Researcher: The target is an S1-like domain-containing protein from Verrucomicrobiales, possibly a single domain of it: MFDDPPVRTIATIEKPVGPNLYHAALPNGKIVIAHLSKPLLEEQTTFEAGQQVHVELTPYDFDTARIMRLA

The starting design is a 90-residue minibinder: GSSEKEGRVFASARFRFGGEEFILYGLLYPEKNGWKVDFLAEENAPERIYELIREVWRRKEREFAKLSEKEKIERFEELVRSMAAEIAAQ

This is the structural model for those sequences.
């Protein structure tokens, strides 16, 4: 039996809130803490307010998101 | 499908909208003074689907709130499927 797949959606970057962390808005209006995926962290990728990014959330936690790539 | 972990219940349902298929995701979880539900749709869902999620949830929220904690957990998948069906019917 496979684990539940991640929840994938598009989020909009609002502002940085720490090292490699952002407030981002989900399409349902919820502001979540978004962190860089490992590849983006290794590349030292940064984002600016207004940029849209692909994110993954776990099925059991819609308060945090992993940033996968620029949309 | 549905699943449960540490007082949180995740459910999802497929639906058709505008000739395309989408997934509605729901998460039921405890809050300080009760329960809360968050909905999301799969990545390519248009903004119109989120408008419908809000509209349909506004109508269903009152009846769902009346359920006991046990009933909320047991019937959450049914709620998500019902939401998806109403969105599809628009």

Where does it sit?

Modeller: It covers the target's strand residues V7 to I10, L26, K30 and H54, the loop at P27 and N28, and another loop running from P59 through Y60 and F62. All structures and binding effects here are computed predictions, not measurements.

Researcher: The first step substitutes D38E and Y50L in the binder. What happens?

Modeller: Predicted binding is much weaker. E38, on strand 3, keeps the salt bridge to target K30 and the packing on F62. On helix 1, Y50 lies against target P27 and N28, whereas leucine reaches only P27. Either substitution could be responsible, and neither is kept.

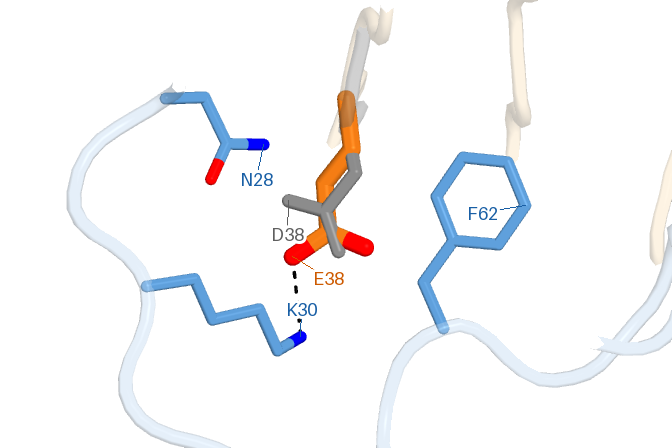
D38E near target N28, K30 and F62, with the old side chain gray, the new one orange and target residues blue. The close-ups each come from a single predicted structure, whose polar contacts are dashed; the text follows the consensus of the predictions, so the two can differ.

Researcher: What about E4A with K36R?

Modeller: The pair is predicted to boost binding, giving a new best design so far. Loop position 4 only grazes target Y60 either way. On strand 3, K36 has no stable contact, but arginine forms a salt bridge with target D63, despite lying near the positive K30. That bridge plausibly helps, though the substitutions are not separated.

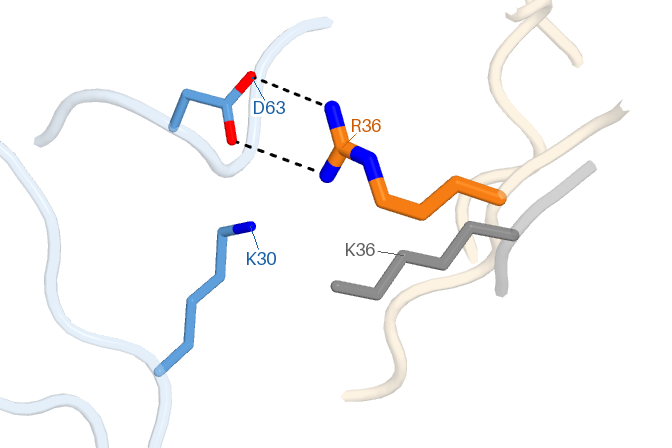
K36R with target K30 and D63.

Researcher: Building on that, L27M and F39L?

Modeller: This is a far poorer predicted binder. L27, on strand 2, rests against target P59, Y60, D61 and F62; methionine retains only Y60 and F62. Position 39 on strand 3 keeps its backbone hydrogen bond to target N28, but neighbouring L40 loses target L57.

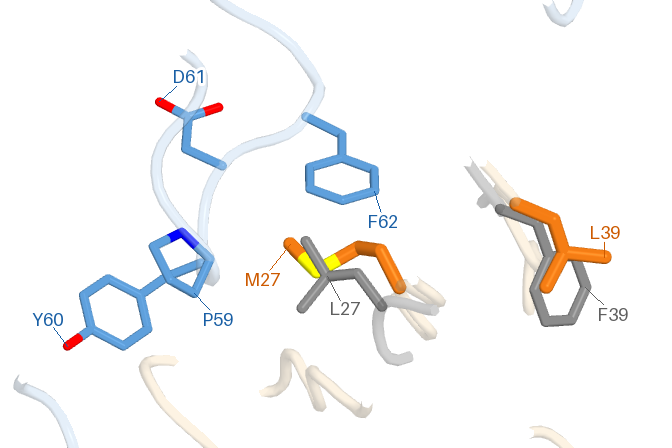
L27M and F39L with target P59, Y60, D61 and F62.

Researcher: And L27M with D38M?

Modeller: They are expected to reduce affinity sharply. M27 now touches only target V7 and F62. M38 adds packing on target L26 but, being neutral, cannot form the K30 salt bridge. Binder F10 and L40 also lose target F62, suggesting a wider loosening of the hydrophobic contacts.

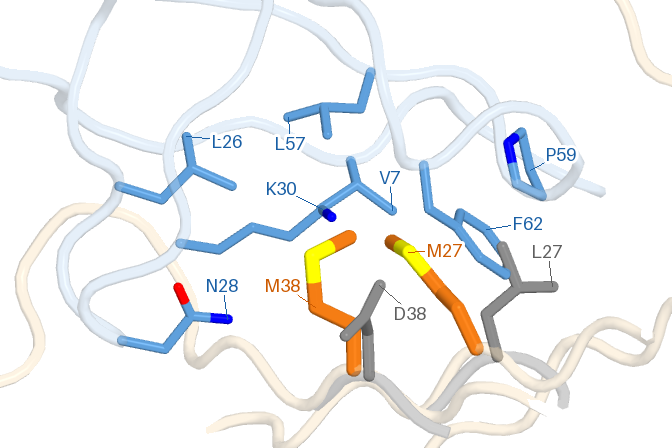
D38M and L27M with target V7, L26, N28, K30, L57, P59 and F62.

Researcher: What does F39V do alone?

Modeller: It is predicted to diminish binding greatly. The backbone hydrogen bond to target N28 survives, yet binder L40 again loses target L57. The phenylalanine side chain has no target contact of its own, so I infer that its bulk supports the binder's fold and positions L40.

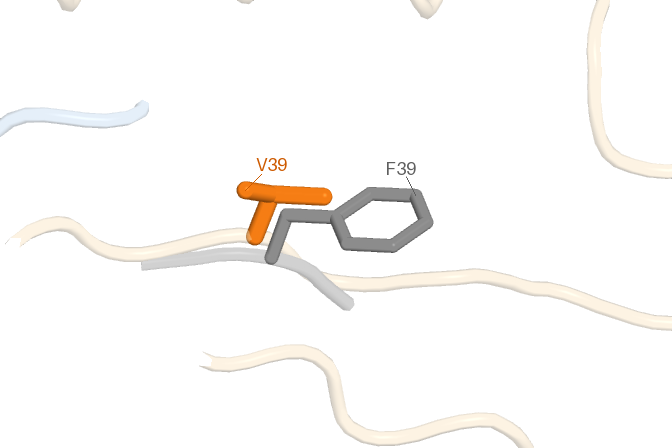
F39V, with no target residue close enough to draw.

Researcher: How does K5E fare?

Modeller: Predicted binding is about the same, so K5 stays. Both side chains lie against target Y60 from a binder loop, and charge seems to matter little there.

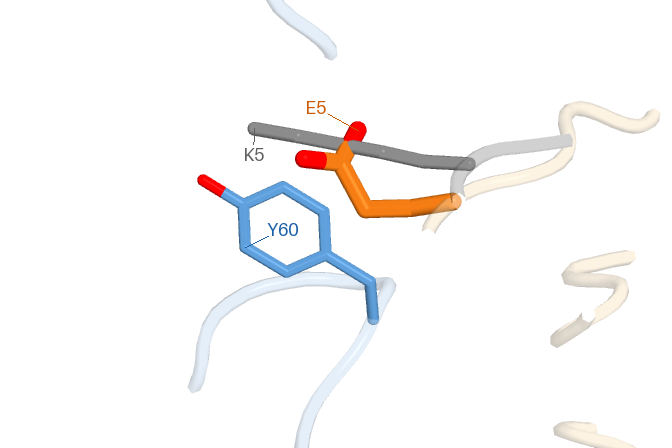
K5E with target Y60.

Researcher: Next, Y29F and R36I?

Modeller: Predicted binding is far weaker. In the best design so far, Y29 on strand 2 hydrogen-bonds to the backbone of target F62. Phenylalanine lacks the hydroxyl and merely brushes target K30, while isoleucine gives up the D63 salt bridge. Losing these polar links together probably explains the drop.

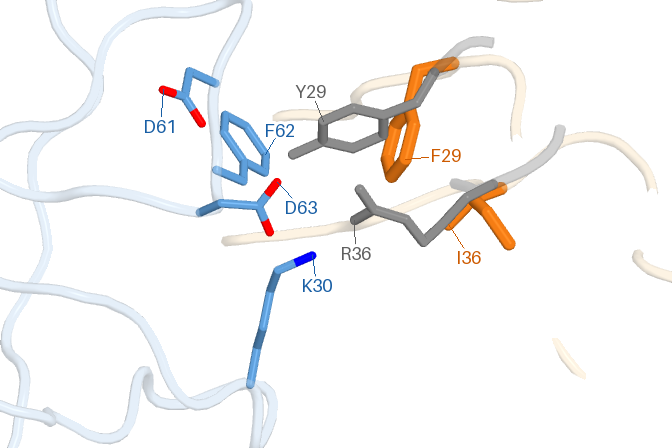
Y29F and R36I with target K30, D61, F62 and D63.

Researcher: What follows from S12M and E43Y?

Modeller: A much poorer predicted binder. M12, on strand 1, gains a contact with target P5. However, loop residue E43 pairs backbone to backbone with target R8, lies along R8 to I10 and hydrogen-bonds to H54. Tyrosine retains only packing on T9, which is the likelier cause.

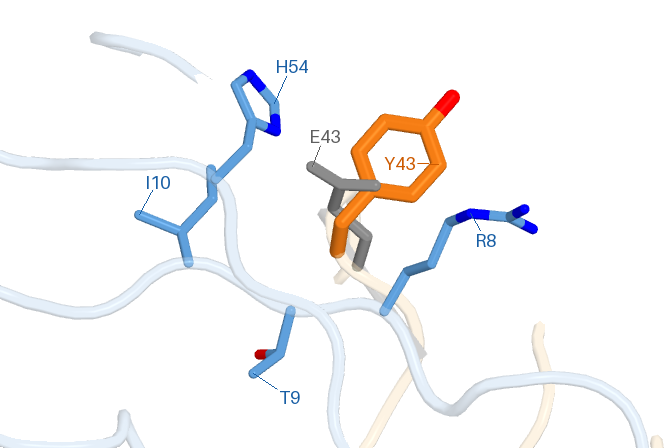
E43Y with target R8, T9, I10 and H54.

Researcher: Suppose the step is Y29K with D38E?

Modeller: It is expected to reduce affinity. K29 trades the hydrogen bond to target F62 for a salt bridge with D63, close to the like-charged K30. E38 preserves the aspartate's contacts, but binder R36 loses D63 and L27 loses D61. The new bridge thus replaces an existing one.

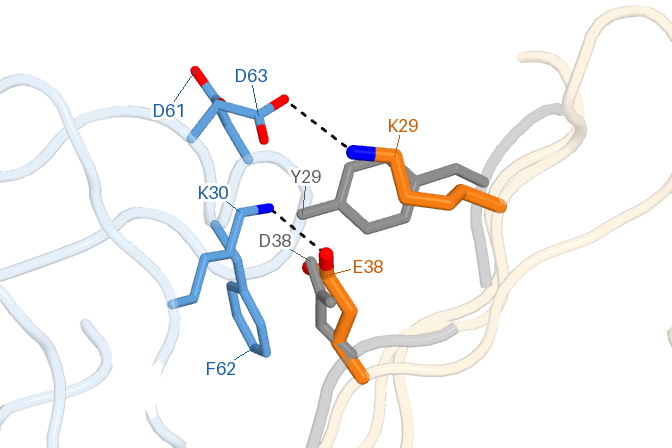
D38E and Y29K with target K30, D61, F62 and D63.

Researcher: And L27E with L40S?

Modeller: Predicted binding is far weaker, and the complex has no reliable arrangement from which to read new contacts. Previously, L27 lies on the target's P59 to F62 loop, and L40, on strand 3, meets L26, N28, L57 and F62. Charged or small polar side chains presumably suit this largely nonpolar patch poorly.

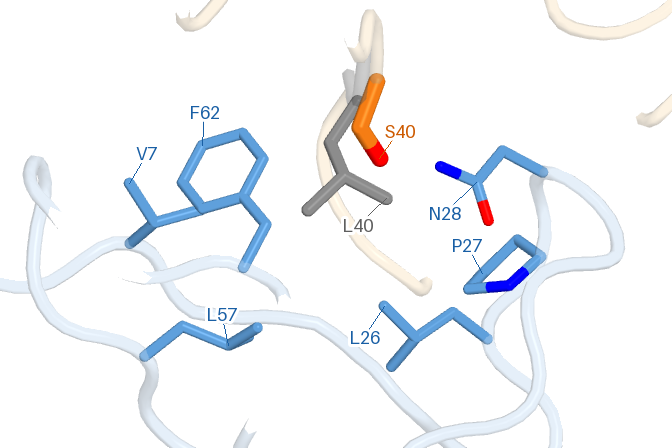
L40S, laid onto the earlier design's pose, with target V7, L26, P27, N28, L57 and F62.

Researcher: How about Y25Q and Y29F?

Modeller: Together they are predicted to diminish binding markedly. Q25, on strand 2, still touches target V7, though without an aromatic face. F29 loses the hydrogen bond to target F62, and binder L40 loses L57. The cost cannot be divided between the substitutions.

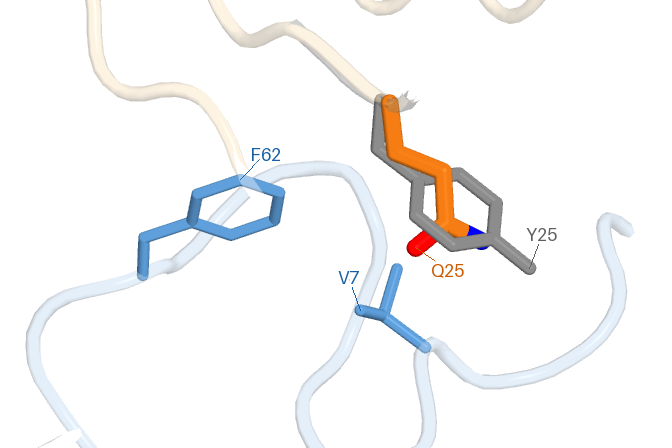
Y25Q with target V7 and F62.

Researcher: What if Y29K comes with R36S?

Modeller: Expected affinity is essentially unchanged, and the best design so far stands. S36 has no lasting target contact, but K29, while giving up the F62 hydrogen bond, takes over the salt bridge to target D63. It seems either position can supply that positive charge.

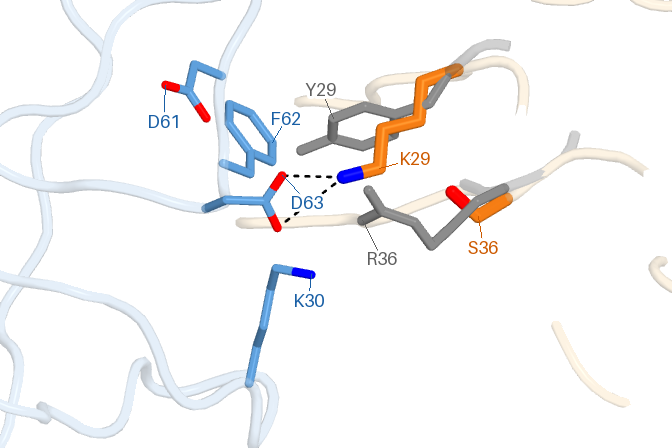
Y29K and R36S with target K30, D61, F62 and D63.

Researcher: Then D38L and Y50E?

Modeller: The result is a far poorer predicted binder. L38 touches target N28 instead of K30 and F62, forfeiting the salt bridge, and E50 leaves target P27 and N28. The binder appears to shift: Y25 reaches target P5 and P6 and E43 pairs with R69, while L27 loses Y60 and D61.

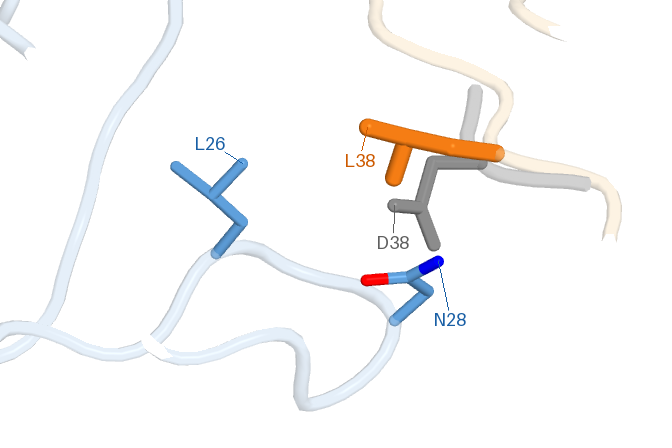
D38L with target L26 and N28, the old binder laid onto the new pose.

Researcher: What about L27M with Y50F?

Modeller: Predicted binding drops steeply. Here M27 keeps all the leucine's partners. F50 holds target P27 but loses N28, and binder E43 loses target I10. These modest changes do not fully explain so large an effect.

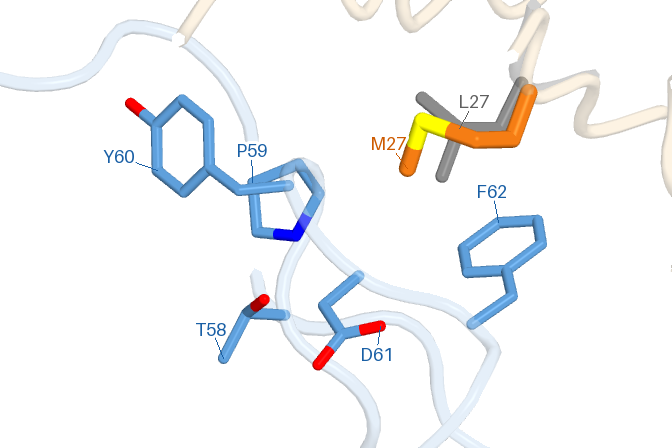
L27M with target T58, P59, Y60, D61 and F62.

Researcher: And K5M with L27Y?

Modeller: They are expected to reduce affinity substantially. M5 lies on target Y60 as lysine does. Y27 gains a hydrogen bond to the backbone of target T58 but loses Y60 and D61, while binder L40 loses L57 and S3 its hydrogen bond to D4. The ring may fit this space less well than leucine.

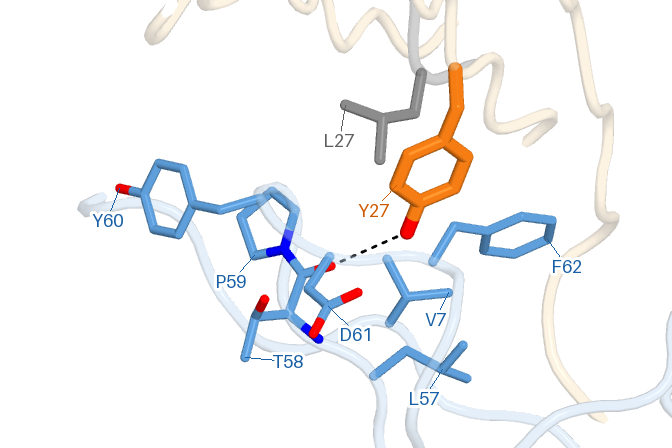
L27Y with target V7, L57, T58, P59, Y60, D61 and F62.

Researcher: What does K5Y do?

Modeller: It is predicted to boost binding and is carried into the best design so far. Tyrosine keeps the contact with target Y60 and adds M1. Since reversing the charge here changes little, the broader aromatic surface is the likely benefit.

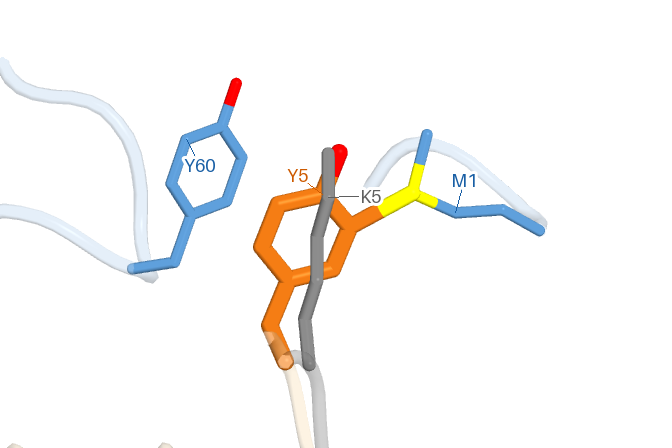
K5Y with target M1 and Y60.

Researcher: On top of that, S12P and E42S?

Modeller: Predicted binding is stronger, and both are kept. Position 12 has no stable target contact before or after, and loop position 42 only skims target R8. Elsewhere, binder Y5 gains target D61, F10 gains Y60 and Y25 gains F62, although S3 loses its hydrogen bond to D4. The effect looks indirect, perhaps through the binder's shape.

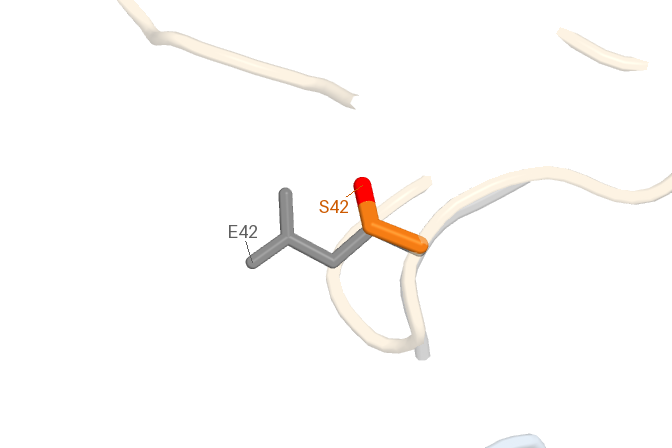
E42S, with no target residue close enough to draw.

Researcher: Which design is best overall?

Modeller: The one carrying E4A, K5Y, S12P, K36R and E42S. It is a far better predicted binder than the start, with a confidently modelled interface in which Y5 hydrogen-bonds to target D61. Its sequence is: GSSAYEGRVFAPARFRFGGEEFILYGLLYPEKNGWRVDFLASENAPERIYELIREVWRRKEREFAKLSEKEKIERFEELVRSMAAEIAAQ

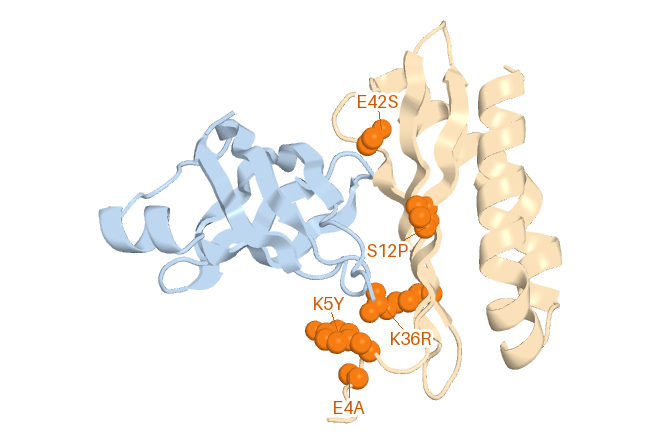
The final complex, target pale blue and binder pale orange, with side chains that differ from the start as orange spheres.

Researcher: So what does this target want from a binder?

Modeller: The predictions favor a hydrophobic centre, with binder F10, Y25, L27 and L40 covering target V7, L26, L57 and the loop around F62, and a bulky F39 in support. Around it, they favor tyrosine at position 5 near target Y60 and D61, aspartate at 38 for K30, and a positive side chain at 36 or 29 for D63. Binder R8 and Y29 hydrogen-bond to the target's backbone, E43 reaches H54, and Y50 covers P27 and N28.

The clearest thing to avoid is valine at 39. The predictions also disfavor replacing L27, D38, L40, E43 or Y50, even conservatively where tried, though that evidence comes from paired substitutions.